# Mutating a helical minibinder against a bacterial recombinase domain

A tryptophan, the last residue of the target chain, sits at one edge of this binding site. The target is a bacterial protein containing a resolvase/invertase-type recombinase catalytic domain, and the binder is a 74-residue, three-helix miniprotein. All structures and binding outcomes here are computed predictions, with nothing measured in an assay.

Target sequence: MKKKVGVWIRVSTKLQQNSDSPEHHLQKAKMYADLKEWEIVEEYHLEAVSGKSVMAHHEAQRMLRDIQNGQIEGLIFSKIARLARNVKELLEFSDHFQEYNADLISLHESIDNKFSIW

Starting binder: MSRLERFIARVENEARIVIRTLKEKGSSKSDLRAAIKALLQEKEQEVDGLDFDDPEKEEIKEVFFSVLQAVKRQ

Computed backbone of the complex, before any changes:
Amino acid sequence: MKKKVGVWIRVSTKLQQNSDSPEHHLQKAKMYADLKEWEIVEEYHLEAVSGKSVMAHHEAQRMLRDIQNGQIEGLIFSKIARLARNVKELLEFSDHFQEYNADLISLHESIDNKFSIW
Amino acid sequence: MSRLERFIARVENEARIVIRTLKEKGSSKSDLRAAIKALLQEKEQEVDGLDFDDPEKEEIKEVFFSVLQAVKRQ
């Protein structure tokens, strides 16, 4: 069976003229999932709110429950800054995903080849 | 080199040293991950003391994430 993944879609910026639109991000996620033979089974949509914890958002909580319940086995997002606001949240997401053997999948890292320099 | 580039180079270099040192000692992946988490927490405290703008902080978070992913691959 194909690995089941979710896509993280944050509508976060009114001023990013050169960033990926949500539609472009979803298109890239679909292309990447097809390449890896993954099935996209969920989308998580967040409207950016300055100064508020991503972890507290109801869509983030739904995503974390879906990881815990095995309904998704990985999460595709554009950049980690769109998922975690600080190192504490980054480590909390990382620990949760590791606990349930799920993957954090950054398209920025996977496509930009920054990952390969390590 | 910009201030941001120097900071990123320090993070990557220190992370690389931690990874190499602990692997040579035969440390577990759990111990390696714990050491890297501690390094990143220390580096975040340095960020709090420096005057990086929001785009710079975003780039720093990407570097922190890439370091964590590198540990996962060890």
């Amino acid at each position: 069976m194909k690995k089941k993944v979710g896509v993280w879609i944050r509508v976060s910026t009114k001023l990013q003229q050169n960033s990926d639109s949500p539609e472009h991000h979803l298109q890239k996620a679909k292309m990447y999932a097809d390449l890896k033979e993954w099935e996209i089974v969920e989308e998580y949509h967040l409207e950016a709110v300055s100064g508020k914890s991503v972890m507290a958002h109801h869509e983030a909580q739904r995503m974390l429950r879906d990881i815990q319940n095995g309904q998704i086995e990985g999460l595709i997002f554009s950049k980690i800054a769109r998922l975690a606001r600080n190192v504490k949240e980054l480590l909390e997401f990382s620990d949760h995903f590791q606990e349930y053997n799920a993957d954090l999948i950054s398209l920025h890292e996977s496509i930009d080849n920054k990952f390969s320099i390590w | 080199m910009s201030r941001l580039e120097r900071f990123i180079a320090r993070v990557e270099n220190e992370a690389r040293i931690v990874i190499r040192t602990l692997k040579e000692k035969g440390s577990s992946k759990s111990d390696l991950r714990a050491a890297i988490k501690a390094l990143l927490q220390e580096k975040e405290q340095e960020v709090d003391g420096l005057d990086f703008d929001d785009p710079e902080k975003e780039e720093i978070k990407e570097v922190f994430f890439s370091v964590l992913q590198a540990v996962k691959r060890q």

At the start, binder helix 3 lies across target I80, L90 and L104, and helix 2 meets the target helix bearing L91 and D95. Helices 1 and 3 both touch the tryptophan, W118. Each candidate is built on the running best, initially this starting binder.

## The tryptophan and the helical edge

The first candidate carries V67I, in helix 3, and matches the running best in predicted binding. Isoleucine rests against target W118 as valine does. Binder E12 picks up target I117 while binder A15 loses W118, so the extra carbon seems only to redistribute contacts. Valine stays.

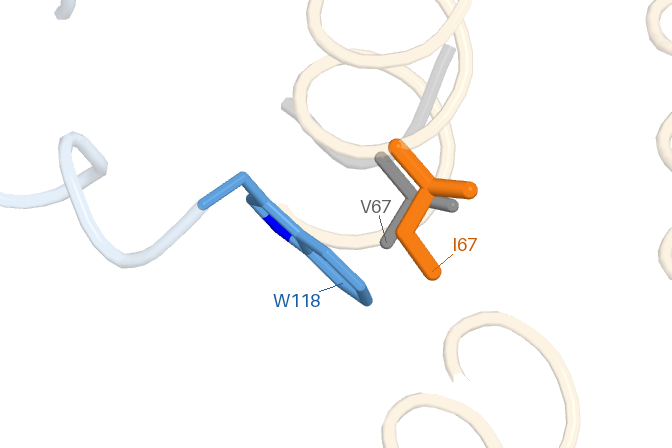
V67I beside target W118, with the old side chain gray, the new one orange and target residues blue. Dashes in these pictures mark polar contacts in a single prediction; the text counts only contacts that most of the models share.

Relative to the running best, R33N in helix 2 greatly weakens the predicted association. The arginine forms a salt bridge with target D95 and hydrogen-bonds to target S94 and Q98. With asparagine, the model finds no reliable placement for the binder. A short, neutral amide probably lacks the reach and charge this polar patch calls for, and R33 is kept.

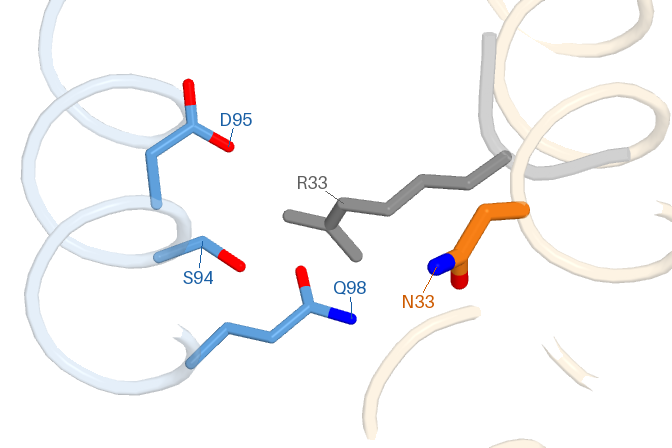
R33N with target S94, D95 and Q98.

## Helix 3 and the center of the site

As for L40I, E62D, A70G and K72P together, the binder is predicted to bind far worse. In the running best, L40 grazes target V87, E62 hydrogen-bonds to the backbone of target I80 and A81, A70 touches target W118, and K72 pairs with target D103. The candidate has no dependable pose and is dropped. Aspartate shortens the reach, and glycine and proline tend to disrupt helices, but no single cause is isolated.

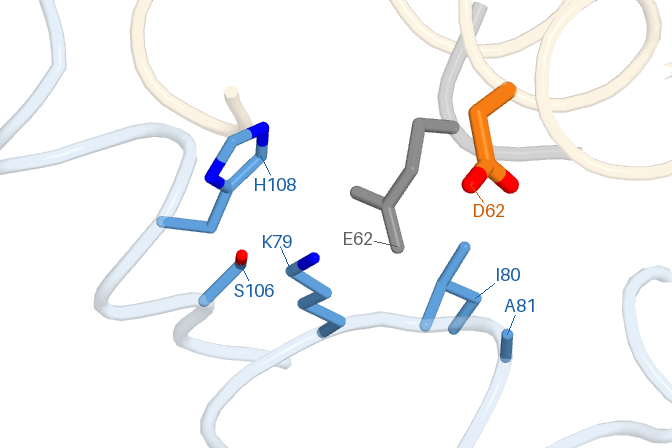
E62D, laid onto the earlier design's pose, with target K79, I80, A81, S106 and H108.

The E62Q candidate's predicted grip is looser than before. Glutamate lies against target K79, I80 and H108 and makes backbone hydrogen bonds, whereas glutamine only brushes target I80 and E109. The binder shifts, and its R33 loses the bonds to target S94 and D95. In this setting glutamate appears to help hold the pose, so it stays.

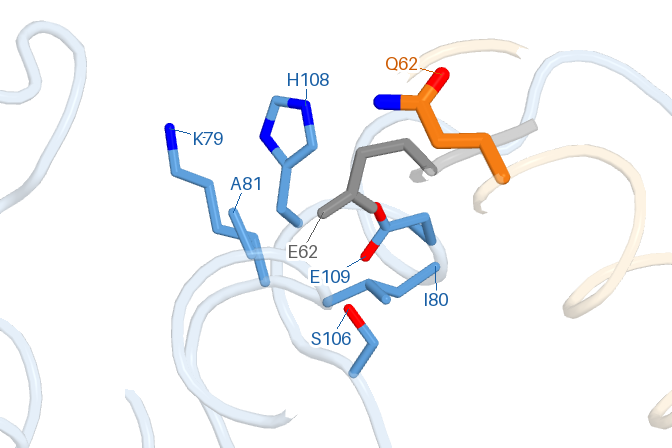
E62Q with target K79, I80, A81, S106, H108 and E109.

When F65N is modeled, the complex is strongly destabilized. The phenylalanine, midway along helix 3, nestles among target F77, I80, L90, L104, S106 and E109. Asparagine retains only I80 and L90, and binder Q69 loses its bond to the target L104 backbone. New hydrogen bonds elsewhere do not compensate, probably because a small polar group leaves this largely hydrophobic pocket underfilled. F65 remains.

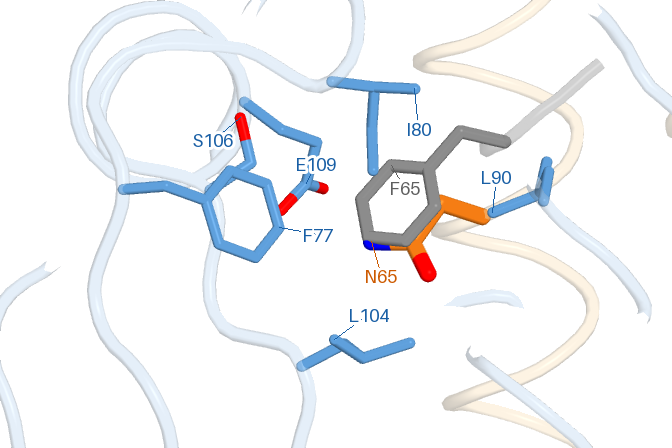
F65N with target F77, I80, L90, L104, S106 and E109.

## The target's C-terminal tail

With A15V in helix 1, the binder is expected to hold the target more loosely. Alanine touches target W118, while valine meets target F115 in a shifted pose. Binder E62 comes away from target K79 and H108, and binder R33 loses its bond to target S94. The branched side chain may be too bulky for the original arrangement, and it is not kept.

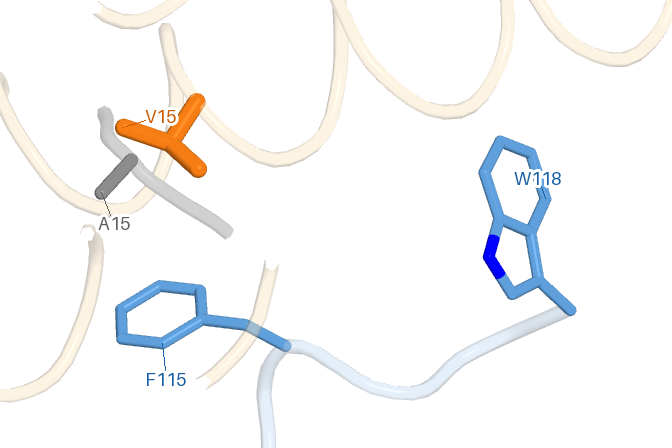
A15V with target F115 and W118.

The next candidate carries Q74L and outperforms the running best in predicted binding. Glutamine at the binder's last position has no lasting target contact, but leucine settles against target I117. Binder E12 and R16 gain target F115, R16 bonds to the target S116 backbone, and binder A15 and A70 release W118. A nonpolar partner plausibly helps seat the target's hydrophobic tail. This becomes the running best.

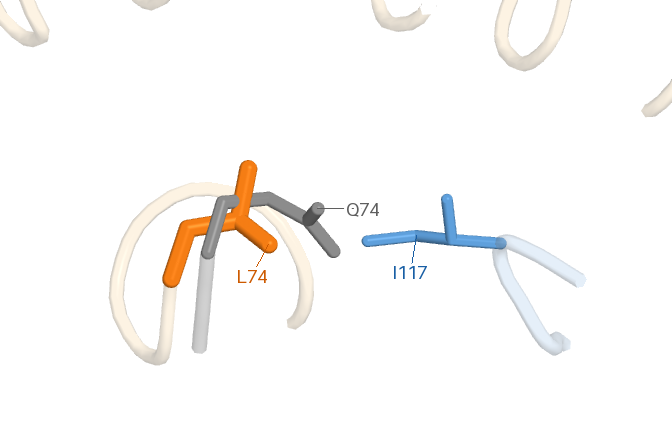
Q74L with target I117.

Relative to this running best, V67I weakens the predicted association. Position 67 now faces target F115, which both valine and isoleucine touch. Despite some gains elsewhere, binder K37 loses target L91 and binder K72 loses its bond to the target A102 backbone. The local contact does not explain the decline, though the rearranged tail may be less tolerant of a mutation that was neutral earlier. Valine stays.

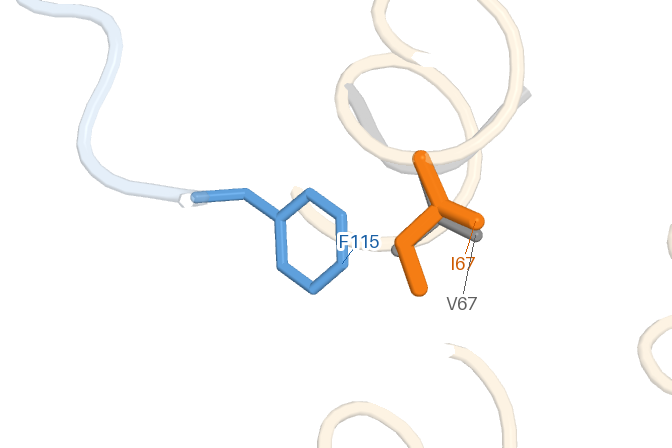
V67I with target F115.

## The central pocket and its rim

As for E12R, K61M, E62Q and L68V together, the binder ends up with better predicted binding. R12 keeps the contact with target F115 and adds a hydrogen bond to the target K114 backbone. M61 trades lysine's contacts with target A81 and R85 for A84, N86 and L90, bringing a nonpolar chain to the pocket's rim. Q62 keeps the target I80 backbone bond, adds one to target S106 and touches F115. V68 only skims target L90 and L91, where leucine sat firmly.

All four are carried forward, with no individual credit possible. Since E62Q alone was unfavorable earlier, its effect likely depends on its surroundings.

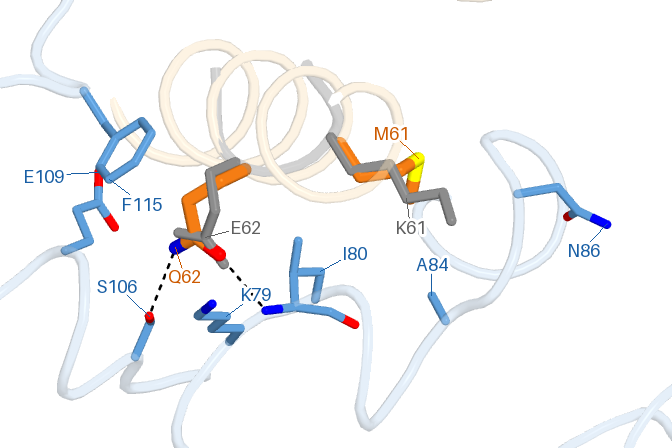
E62Q and K61M with target K79, I80, A84, N86, S106, E109 and F115.

The predicted grip of the R20V, M61W, F65W and V68Y candidate is far looser than before. R20 has no regular target contact, while M61, F65 and V68 all lie around target L90. No trustworthy pose emerges after the changes. Three enlarged side chains on one helical face may overcrowd the pocket, though their effects cannot be separated. None is kept.

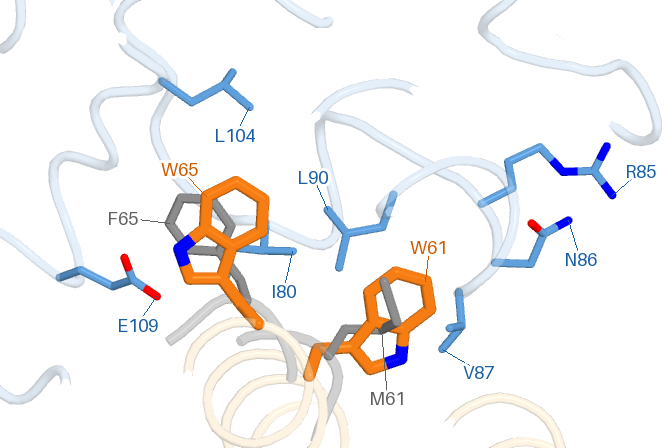
F65W and M61W with target I80, R85, N86, V87, L90, L104 and E109.

When Q69M is modeled, the stability of the complex is about unchanged. Glutamine hydrogen-bonds to the backbone of target L104. Methionine leans on that residue instead, and binder V68 sits closer to target L90. Nonpolar contact seems to offset the lost bond, and Q69 stays.

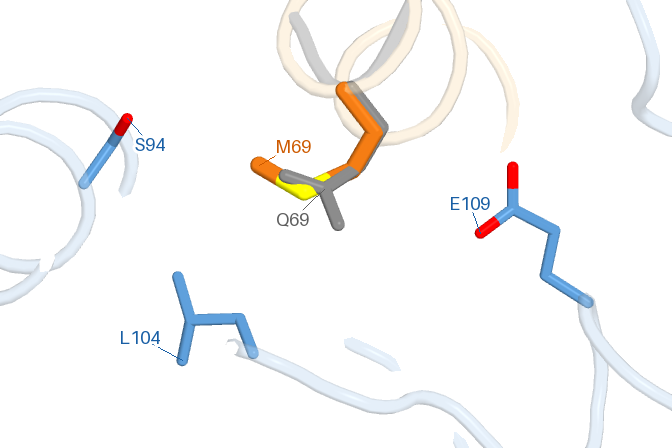
Q69M with target S94, L104 and E109.

## Helix 1 and the helix 3 face

With R16H in helix 1, the binder is expected to hold the target much like the running best. Histidine preserves arginine's hydrogen bond to the target I117 backbone but gives up the packing against I117 and W118. That packing appears dispensable here. R16 remains.

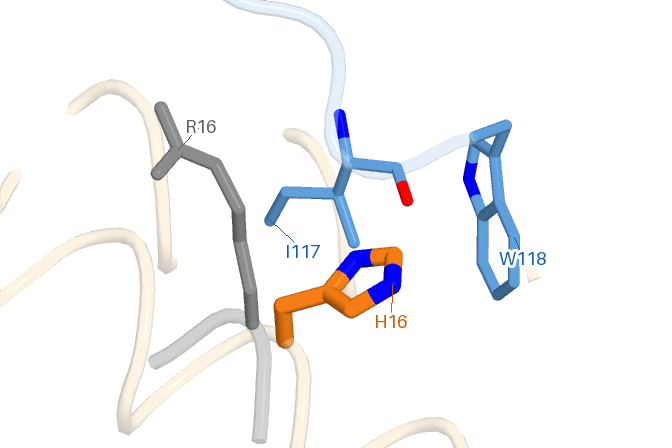
R16H with target I117 and W118.

A candidate carrying E58L, Q62E, Q69K and R73A falls far below the running best in predicted binding. L58 still touches target A81 but cannot form glutamate's salt bridge with target R82. E62 loses glutamine's hydrogen bonds and sits near the like charge of target E109. K69 gives up the target L104 backbone bond, and A73 loses a faint contact with E109. Repulsion and lost polar bonds could both contribute, but glutamate sat well at 62 in earlier designs, so it cannot simply take the blame. The set is dropped.

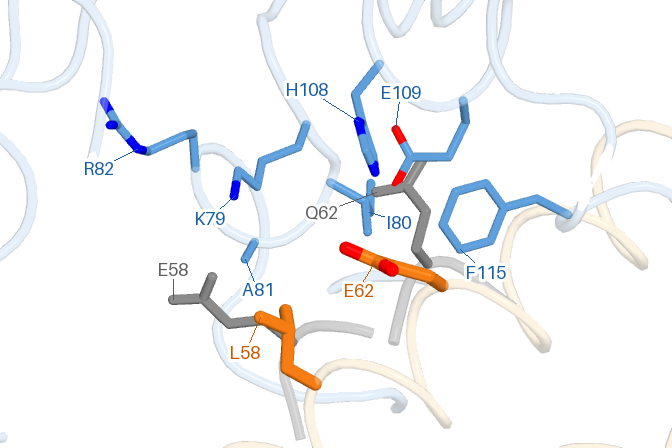
Q62E and E58L with target K79, I80, A81, R82, H108, E109 and F115.

Relative to the running best, R20M leaves the predicted association essentially unaltered. Neither side chain at this helix 1 position holds a persistent target contact, which likely explains the indifference. Binder S66 gains packing against target F115, without evident benefit. R20 stays.

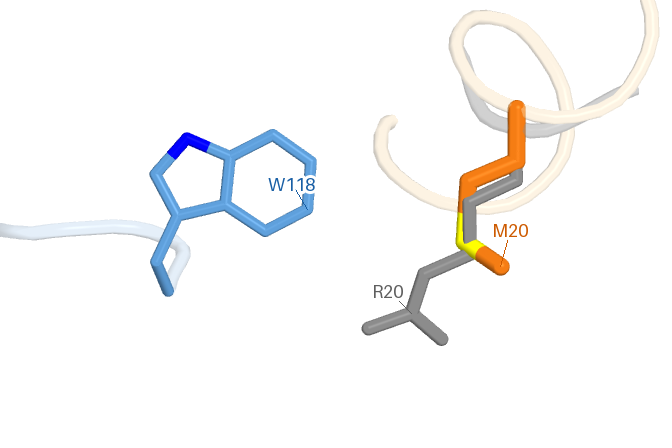
R20M with target W118.

As for F64W, F65R, S66R and V68Y, predicted binding ends up far worse. In the running best, F64 covers target V87, F65 fills the pocket, S66 bonds to the target F115 backbone, and V68 skims target L90 and L91. The candidate cannot be placed with confidence and is discarded. A charge in the hydrophobic pocket and added bulk around it are plausible causes, neither tested alone.

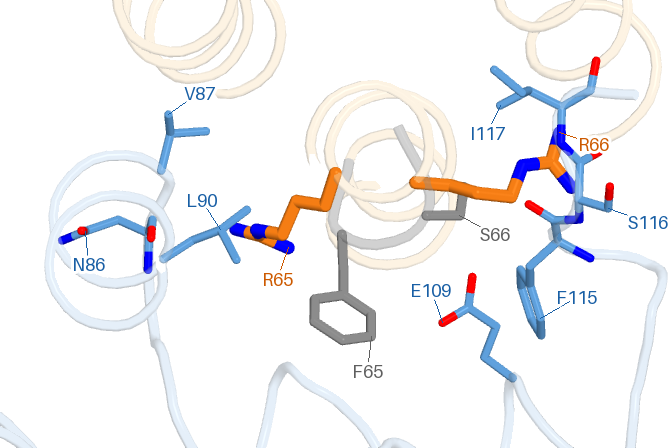
F65R and S66R, laid onto the earlier design's pose, with target N86, V87, L90, E109, F115, S116 and I117.

## The periphery

The R16L, L40H, E44D and K72L candidate has a far looser predicted grip. Beforehand, binder R16 and E44 bond to the backbones of target I117 and V87, respectively, and L40 grazes V87. Binder K72 bonds to the target A102 backbone and pairs with D103. Afterward there is no reliable pose. Leucine side chains cannot make those bonds and aspartate may fall short, so several anchors may fail together. None is carried forward.

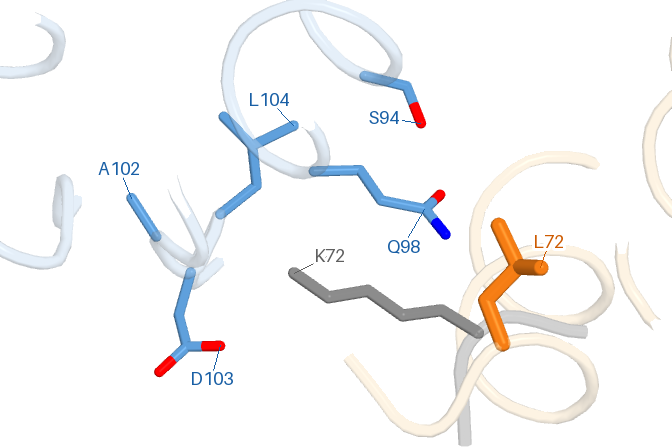
K72L, laid onto the earlier design's pose, with target S94, Q98, A102, D103 and L104.

When A70M is modeled, the complex is about as stable as before. Alanine, late in helix 3, lightly touches target I117 and W118, while methionine reaches F115. Binder R12 and R33 lose their hydrogen bonds to target K114 and Q98, respectively, which may cancel the gain. A70 stays.

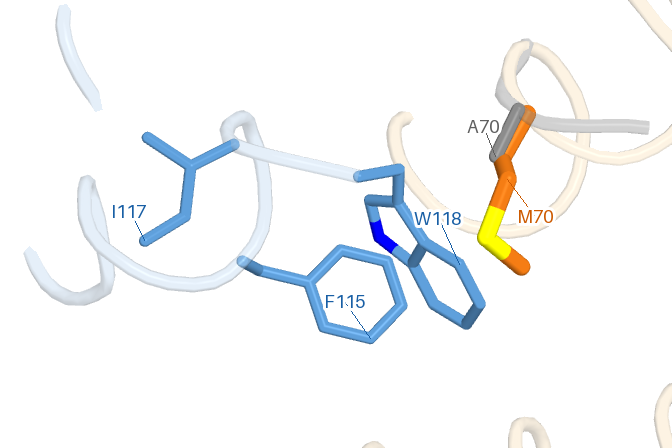
A70M with target F115, I117 and W118.

With K37A, K57Q, E58D and Q62E, the binder is expected to bind about as tightly as the running best. A37 keeps target L91 but loses the salt bridge to target D95, and position 57 stays out of contact. D58 pairs with target K79 instead of R82. E62 retains the bonds to target I80 and S106 and adds one to the E109 backbone, so glutamate can fit here in the right company. Gains and losses seem to balance, and the running best stands.

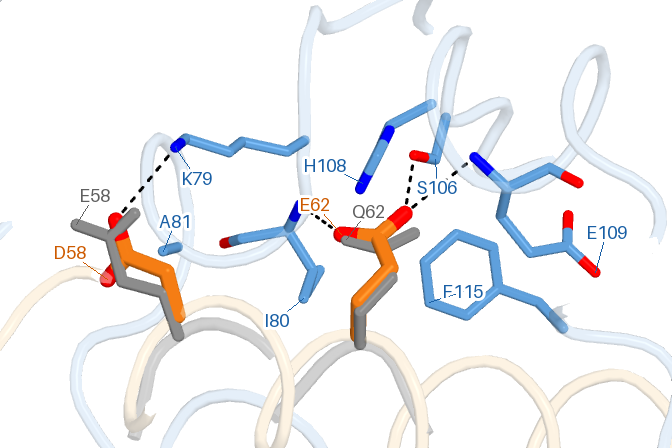
Q62E and E58D with target K79, I80, A81, S106, H108, E109 and F115.

## The whole interface

The overall best carries E12R, K61M, E62Q, L68V and Q74L. It is predicted to bind far better than the starting binder, with a confidently modeled interface.

Final binder: MSRLERFIARVRNEARIVIRTLKEKGSSKSDLRAAIKALLQEKEQEVDGLDFDDPEKEEIMQVFFSVVQAVKRL

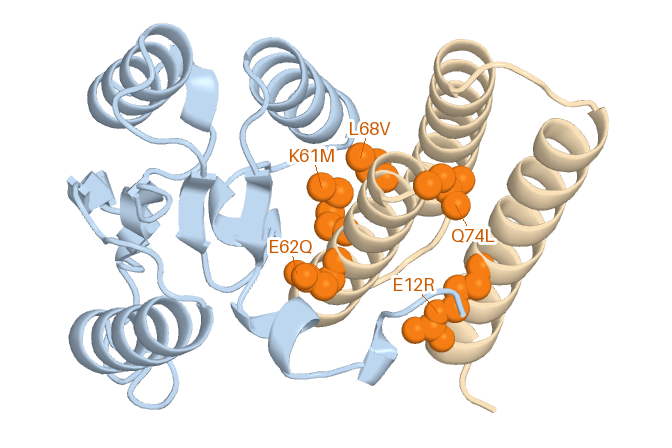
The final complex, with the target pale blue, the binder pale orange and side chains that differ from the start as orange spheres.

The predictions favor phenylalanine at binder position 65, in the pocket lined by target F77, I80, L90 and L104, with nonpolar M61 and F64 alongside. They also favor a long, positive side chain at 33, facing target D95 and Q98. Single mutations support F65 and R33 most directly.

Around this core, the favored design uses side chains able to reach the target backbone at 12, 16, 44, 62 and 72, with K72 also pairing with target D103. Glutamine or glutamate can serve at 62, depending on the neighbors. Leucine at 74 improves the prediction, although its contact with target I117 is not a steady feature of the final model. Positions 16, 20, 69 and 70 tolerate the single mutations tried.

The predictions disfavor a small polar residue at 65, a short neutral one at 33, and added branched bulk at 15 or, once the target's tail rearranges, at 67. On the less direct evidence of combined mutations, they also argue against crowding the pocket with larger side chains, putting glycine and proline into helix 3, and removing several polar anchors at once.